# Refining an antibody against a bacterial nuclease

We began with an antibody Fv that lay with both variable domains across a patch of loops, strands and helices on the putative pre-16S rRNA nuclease of Levilactobacillus brevis.

Target: MKLMGLDVGSRTVGVAVSDALGWTAQGVEIIRINEDEEQFGLDRVGELIASHDVQGFVVGLPKNMNNSLGPRAEASKRYGDMLTARFNLPVDFEDERLTTVEAERMLVEQADTSRRKRKQVIDKLAAGLILQNYLDRHGKLTREK

Starting design: VH: EVQLQQSGPELVQPGASVKISCKTSGYGVLFNIVHWVKQSHGKSLEWIGGIFIKRGRTSYKQSFKDKATLTVDKSSSTAYMELNSLTSEDSAVYYCATGNFAYWGQGTLVTVSA VL: DILLTQSPAILSVSPGERVSFSCRASQSVAAELHWFQQRINGSPRLLIEYASTLKSGIPSRFSGSGSGTDFTLTINSVESEDIADYYCQQDHSVPYTFGSGTKLEIK

Computed backbone of the complex, before any changes:
């Protein structure tokens, strides 16, 4: 099952897709949105579904460290509801409490330092890490019949 | 930048084995698949299989399951392909590739003498 | 296995001409079809991913189109450095497969 990972923010949606083997996730695109203007980028998500043959979604869920849902987690759940309503594909969630730290660590380990580091690179990595962590723990959408 | 450096050319006898290395460097290589591709002289490219560096998990094209063995040494970020029971049909250039085929090694020529 | 059929086998054109390479898949690969250039004694070089997305660093004279089973690579004004073999490749289904290739010659 080909999956799309989503890192939903108020101004951007980071997009990643899985490979045909179901082993790895790769960041594909950062969609510009405006949550306050109710511009959620769903038309562009639809185009990416078609071009990558996506069959399900994994949405990052930024829970508070005490496991409660804050405003961003509520927004991510609402985005998940929009995906289900628009595309009629299964949606699952992945806890993303530490993915930004992992993204920054990966940049420090590479030749490209975080000194002047570009938010765009980190946002793409975050979507990729959300989906990669989901694949690694064999989330329910990877256990297809 | 991701870079792939392969081991040098091999001249081997029929029936022998050869092990080709592909040293990977650059960001993200631990989360990538290293693919192996065969190209016989004047022919197209043929996917042999791939190895997930992080887990060591492998997938092979059916025709190569008994011919090729893929391994990885995570500490050196080096992928390996061993070809066994060599025949003249195995003479080719062998490439490693990663990043969904965005990055390729320079190729390793394997020549199986008659 | 998904068979990728490229045509023609050889294209011979003059500098500055527009040229198109065809790749046809034996079954749908959605847009998971990619194009590679291989110069003499060189490794394959990714030009176009996902049918139409130009890779960074690739000249804008290259473009790709298609989905499903019929795909086209186009060079809108051929230059001498474009002398190479061109391959399509799918990663929609395992095993991954490559097309038979098209050789571009410039007279």
């Amino acid at each position: 099952m080909k999956l799309m990972g989503l890192d939903v923010g108020s101004r951007t949606v980071g997009v990643a897709v899985s490979d045909a083997l179901g082993w790895t996730a790769q960041g594909v695109e950062i969609i510009r949105i405006n949550e306050d203007e109710e511009q959620f980028g769903l038309d562009r998500v639809g185009e990416l579904i078609a071009s990558h043959d996506v069959q399900g979604f994994v949405v990052g869920l930024p829970k508070n460290m005490n496991n409660s849902l804050g405003p961003r987690a509520e927004a991510s759940k609402r985005y998940g509801d929009m995906l289900t309503a628009r595309f009629n594909l299964p949606v699952d969630f992945e806890d993303e409490r530490l993915t930004t730290v992992e993204a920054e660590r990966m940049l420090v380990e590479q030749a490209d330092t975080s000194r002047r580091k570009r938010k765009q690179v980190i946002d793409k990595l975050a979507a990729g890490l959300i989906l990669q962590n989901y694949l690694d723990r064999h989330g329910k959408l990877t256990r297809e019949k | 930048e991701v870079q792939l450096q392969q081991s040098g050319p091999e001249l081997v006898q029929p029936g022998a084995s050869v092990k080709i290395s592909c040293k990977t460097s650059g960001y993200g290589v631990l989360f990538n698949i290293v693919h192996w591709v065969k190209q016989s002289h004047g022919k197209s490219l043929e996917w042999i299989g791939g190895i997930f560096i992080k887990r060591g998990r492998t997938s092979y094209k059916q025709s190569f399951k008994d011919k090729a063995t893929l391994t990885v040494d995570k500490s050196s970020s080096t992928a390996y392909m061993e070809l066994n029971s060599l025949t003249s049909e195995d003479s080719a250039v062998y490439y490693c590739a990663t990043g969904n085929f965005a990055y390729w090694g320079q190729g390793t020529l394997v020549t199986v003498s008659a | 296995d998904i068979l990728l059929t490229q045509s023609p086998a050889i294209l011979s054109v003059s500098p500055g001409e527009r040229v198109s390479f065809s790749c046809r898949a034996s079954q749908s690969v959605a847009a998971e079809l990619h194009w590679f250039q291989q110069r003499i004694n060189g490794s394959p070089r990714l030009l176009i991913e996902y049918a139409s997305t130009l890779k960074s660093g690739i000249p804008s004279r290259f473009s790709g189109s298609g989905s499903g089973t019929d795909f086209t690579l186009t060079i809108n004004s051929v230059e001498s450095e474009d002398i190479a073999d061109y391959y399509c490749q799918q990663d929609h289904s395992v095993p991954y497969t490559f097309g038979s290739g098209t050789k571009l010659e410039i007279k």

Every structure and binding effect here was a computational prediction, not a measurement. Numbering runs sequentially along each chain; binder residues carry VH or VL, and all others belong to the target.

VH I33, VH F52, VH R57 and VH S59 gathered around the target's W23, while VH K54 and VH R55 formed salt bridges with D136. Across the site, VL Y96 and VL V94 covered A20 and L21, VL A31 made a backbone hydrogen bond with S51, and VL E32 paired with K2. This was our first reference, the design to beat.

## 1. VH G26->R + VH G50->I + VL Y50->F

VH G26 had no steady partner, VH G50 grazed W23, and VL Y50 rested on H52. With these substitutions, the binder was predicted to fall far below the reference. No reliable pose emerged, so contacts could not tell us why.

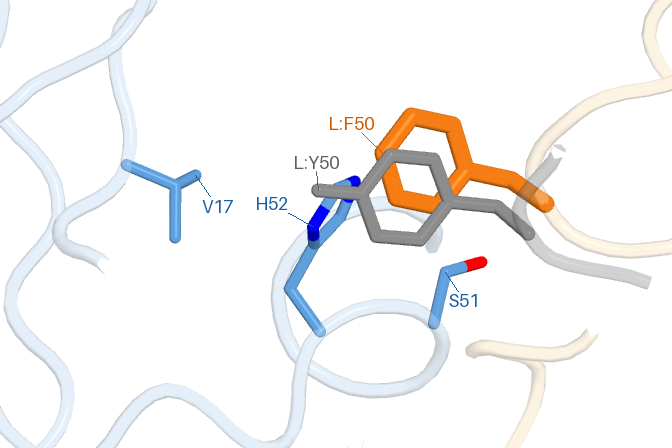
VL Y50->F near V17, S51 and H52, with the old side chain gray, the new one orange and target residues blue. Throughout, dashed lines are the polar contacts of just the one model drawn; some don't hold up in repeat predictions, and the text doesn't count them.

## 2. VH T58->Y + VL A31->E

VH T58 only brushed W23, and VL A31 held S51. The model suggested that this pair lowered affinity.

VL E31 kept the S51 contacts, and VH Y58 reached T142 and E144. But the pose shifted, and VH K54 traded D136 for E102, possibly a poor exchange. We kept the reference.

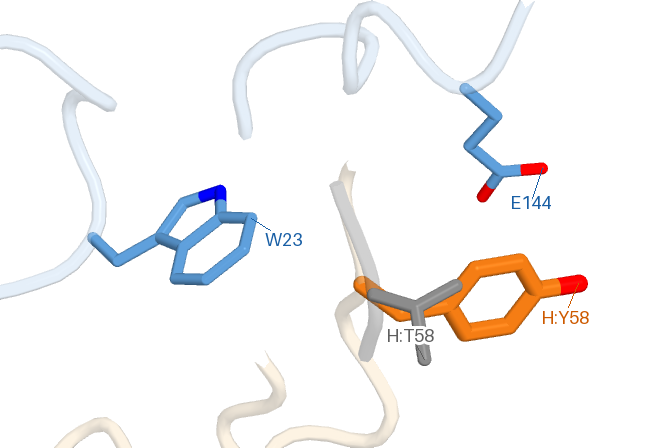
VH T58->Y near W23 and E144, with the old binder laid onto the new pose.

## 3. VH G26->Q + VH G50->I + VH F52->Y

The glycines offered little contact, whereas VH F52 lay against W23 and T24. The prediction classed this variant as roughly affinity-neutral, and the reference stayed.

VH Q26 found no partner, VH I50 met L21 and W23, and VH Y52 added hydrogen bonds to Q132 and D136. The binder moved, however, and contacts lost by VH F31 and VH I33 may have cancelled those gains.

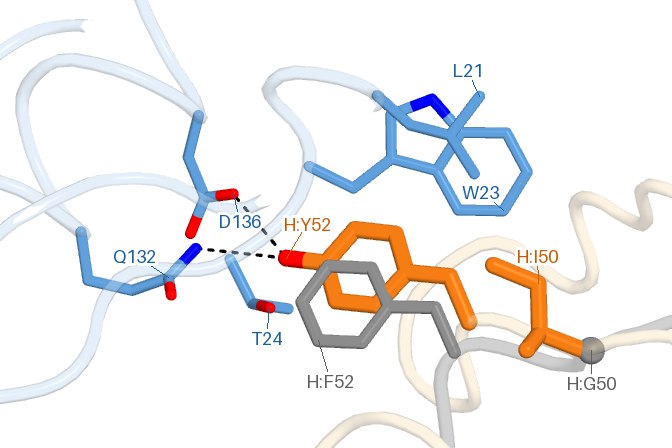
VH F52->Y + VH G50->I among L21, W23, T24, Q132 and D136.

## 4. VH I33->A

VH I33 pressed against both W23 and T24. With alanine there, the modelled binder appeared to outbind the reference, and took its place.

VH A33 kept only W23. In a shifted pose, VH N32 hydrogen-bonded to Q132 and VH H35 met W23, although VH F31 lost its contacts. Trimming a bulky, branched side chain probably let the loop settle more comfortably around the tryptophan.

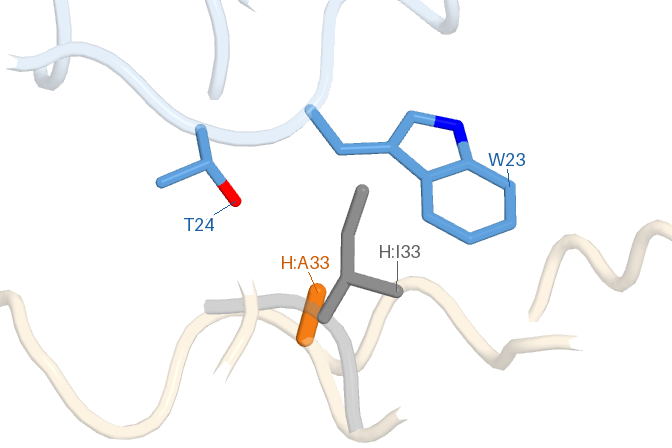
VH I33->A beside W23 and T24, with the old binder laid onto the new pose.

## 5. VH F52->Y + VH R55->K + VL A31->I

Now VH F52 touched W23, VH R55 engaged H138 and the R137 backbone, and VL A31 held S51. The model put this variant's affinity below that of the reference.

VH Y52 and VH K55 both hydrogen-bonded to D136, and VL I31 added H52. Meanwhile VL A30 lost S51, VL E32 lost H52 and VH H35 lost W23, so the new contacts may have come at their neighbours' expense.

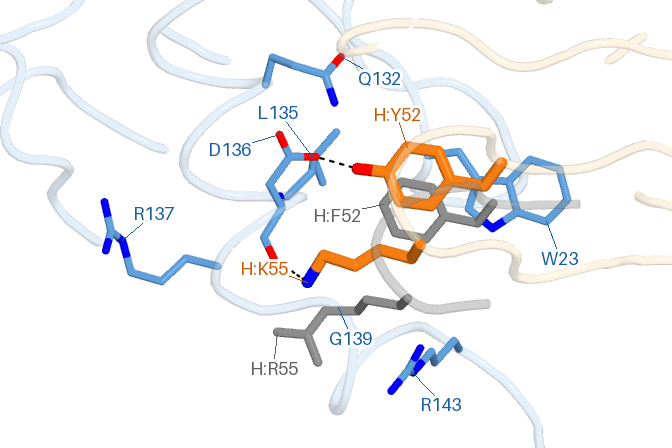
VH F52->Y + VH R55->K near W23, Q132, D136 and R137.

## 6. VL A30->G + VL Y96->F

VL A30 sat against S51, and VL Y96 against L21. The computed verdict was affinity-reducing.

VL F96 still reached L21, but VL G30 hardly met S51, and VL E49 lost its hydrogen bond to Q26. Glycine may have loosened its loop, though the missing tyrosine hydroxyl could also have mattered.

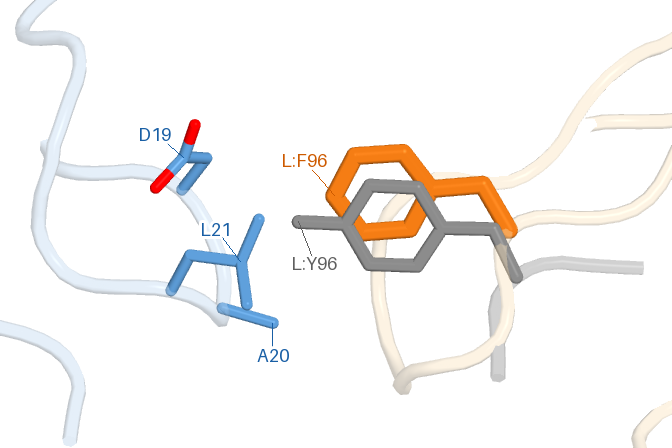
VL Y96->F beside D19, A20 and L21.

## 7. VH N32->H + VH R55->A + VL Y96->M

VH N32 hydrogen-bonded to T24 and Q132, VH R55 held R137 and H138, and VL Y96 touched L21. With all three replaced, the binder was predicted to underperform badly. It could not be placed with confidence; disturbing two hydrogen-bonding residues at once was one possible cause.

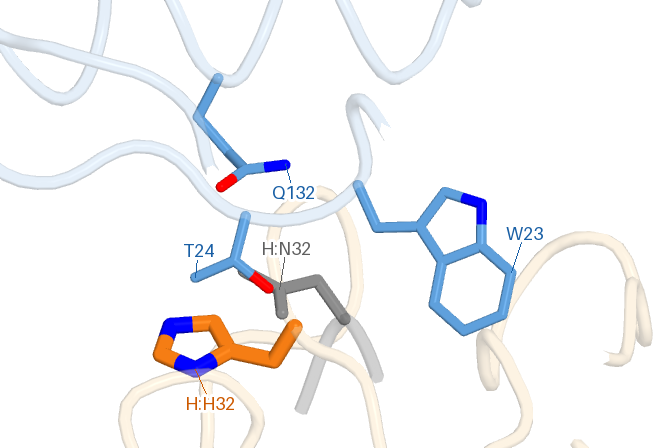
VH N32->H near W23, T24 and Q132, with the variant laid onto the earlier pose.

## 8. VL E32->A + VL Y96->W

VL E32 paired with K2 and leaned on H52, while VL Y96 covered L21. The model suggested much lower affinity.

VL W96 kept L21, but alanine could not sustain the salt bridge. The pose shifted, VL D91 took over K2, and several VH contacts disappeared. The original charge pair may have helped orient the whole Fv.

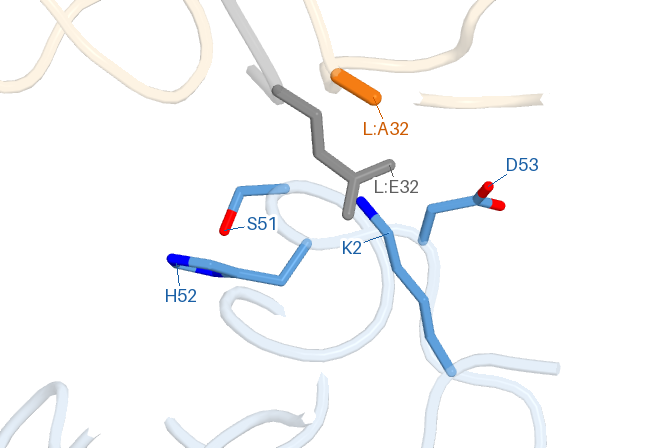
VL E32->A beside K2, S51, H52 and D53.

## 9. VH F52->L + VH R55->Y + VL Y96->L

VH F52 touched W23, VH R55 met R137 and H138, and VL Y96 lay on L21. This combination was computed to be strongly affinity-reducing. It gave no trustworthy pose, so we could only suspect that leucines were poor substitutes for two broad aromatic rings.

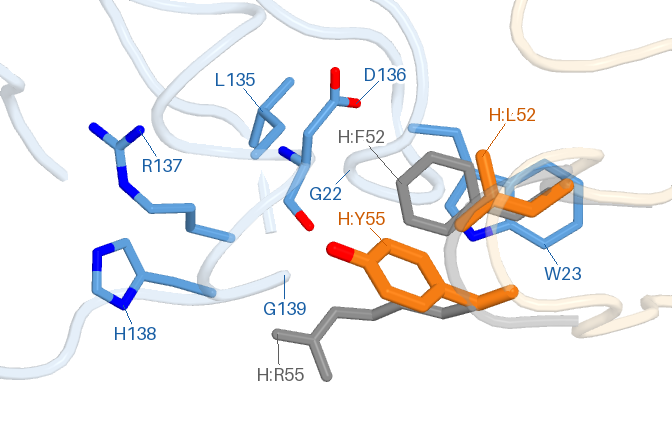
VH R55->Y + VH F52->L near W23, D136, R137 and H138, with the variant laid onto the earlier pose.

## 10. VH F52->L + VH S59->F + VL E49->G

VH F52 and VH S59 shared W23, the serine also touched L21, and the framework residue VL E49 hydrogen-bonded to Q26. With these changes, predicted binding trailed the reference by a wide margin. Placement was again uncertain. Crowding near W23 or losing the Q26 bond might have contributed.

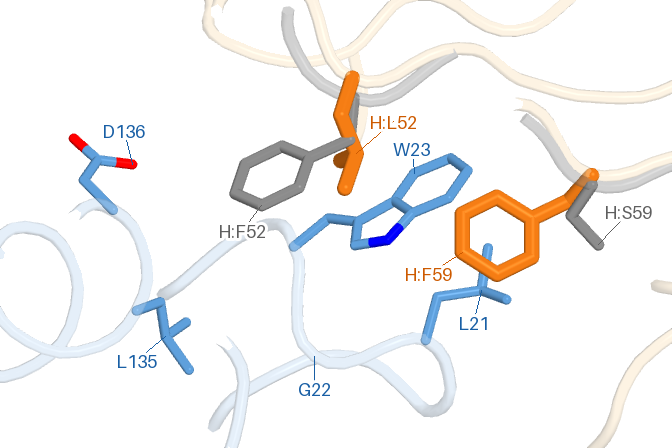
VH F52->L + VH S59->F near L21, W23 and D136, with the variant laid onto the earlier pose.

## 11. VH Y27->F + VH F31->N + VH F52->Y

In the reference, still variant 4, VH Y27 skimmed R105 and M106, VH F31 had no steady partner, and VH F52 touched W23. The model indicated higher affinity, and all three substitutions were carried forward.

VH F27 made no steady contact and VH N31 brushed T24 and Q26. VH Y52 laid its ring against W23 and T24 and hydrogen-bonded to Q132 and D136. Tyrosine plausibly suited this border between nonpolar and polar surface, but variants 3 and 5 had carried it without improving, so context seemed to matter.

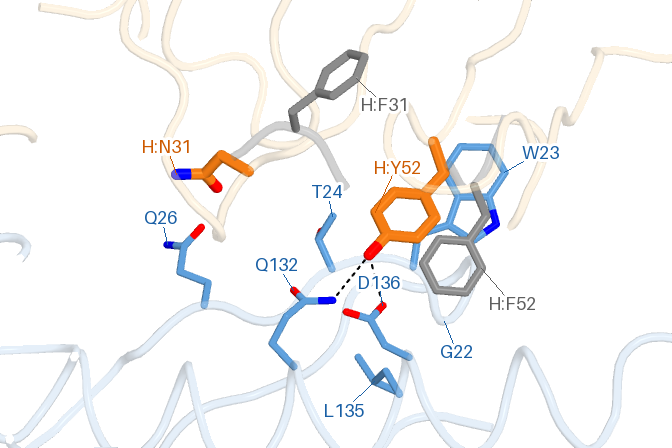
VH F52->Y + VH F31->N among W23, T24, Q26, Q132 and D136.

## 12. VH G28->F + VL D91->P

VH G28 had no lasting contact, and VL D91 just reached A20. The prediction was affinity-enhancing, making this the reference.

Neither new residue gained a contact, although VH A33 recovered W23 and VL Y96 met A20. Direct contacts did not explain the improvement; replacing glycine and introducing proline may have steadied the loops.

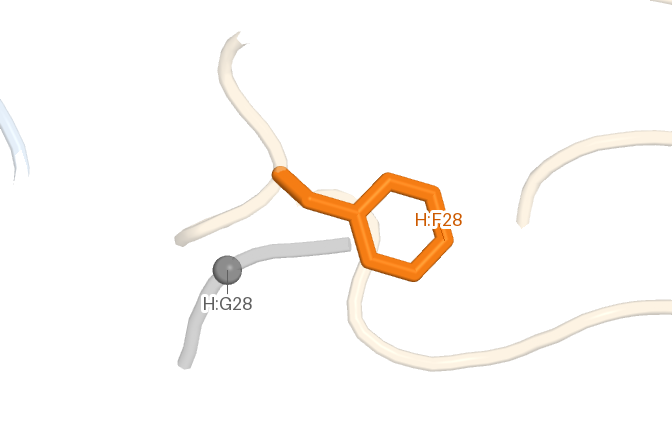
VH G28->F, with no target residue close enough to draw.

## 13. VH G50->P + VL Y96->G

VH G50 grazed W23, and VL Y96 rested on A20. With both replaced, the binder was expected to bind far more weakly than the reference.

VH P50 met W23, but VH A33 lost it, and VL G96 had no steady contact. Removing the ring probably left a gap, and proline may also have strained the VH backbone.

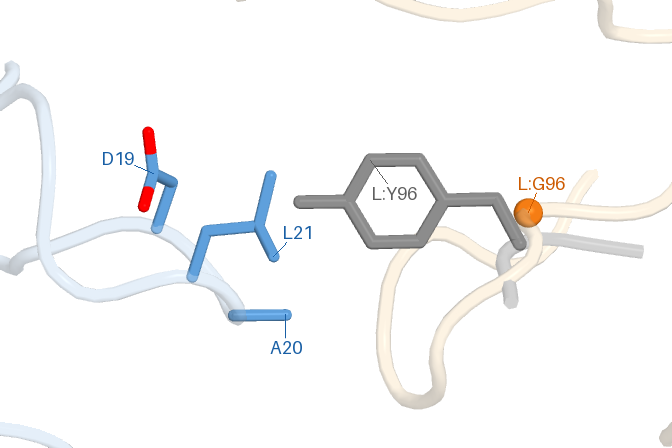
VL Y96->G beside D19, A20 and L21.

## 14. VH R55->H + VL A31->R

VH R55 hydrogen-bonded to the backbone of D136, and VL A31 to that of S51. The model left affinity about where it was, so the reference stood.

VH H55 lay against D136 instead. VL R31 preserved the S51 bond, presumably because that bond used only backbone atoms.

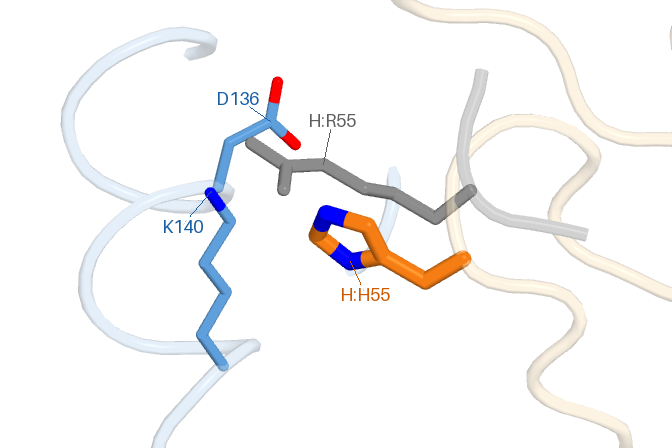
VH R55->H near D136 and K140.

## What the predictions favored

The best design was variant 12, predicted to bind far better than the start. It carried VH Y27->F + VH G28->F + VH F31->N + VH I33->A + VH F52->Y + VL D91->P.

Final design: VH: EVQLQQSGPELVQPGASVKISCKTSGFFVLNNAVHWVKQSHGKSLEWIGGIYIKRGRTSYKQSFKDKATLTVDKSSSTAYMELNSLTSEDSAVYYCATGNFAYWGQGTLVTVSA VL: DILLTQSPAILSVSPGERVSFSCRASQSVAAELHWFQQRINGSPRLLIEYASTLKSGIPSRFSGSGSGTDFTLTINSVESEDIADYYCQQPHSVPYTFGSGTKLEIK

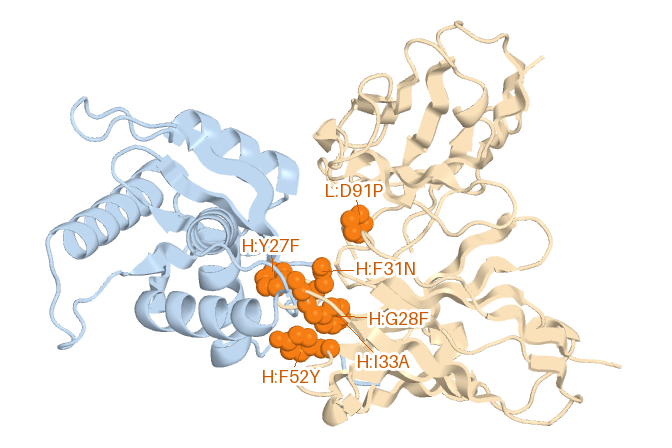
The final complex, with the target pale blue, the binder pale orange and the changed side chains as orange spheres.

Around W23, the predictions favored a small side chain at VH 33, the only substitution tested alone, and an aromatic ring at VH 52, where tyrosine also reached Q132 and D136. Basic VH K54 complemented D136. On the other side, they favored acidic VL E32 opposite K2, a backbone hydrogen bond from VL 31 to S51, and nonpolar cover for L21 and A20 from VL V94 and VL Y96.

They disfavored every variant that replaced VL Y96, put leucine at VH 52, or removed the acid at VL 32 or VL 49. Those substitutions always came with others, so each was a reason for caution rather than an isolated cause.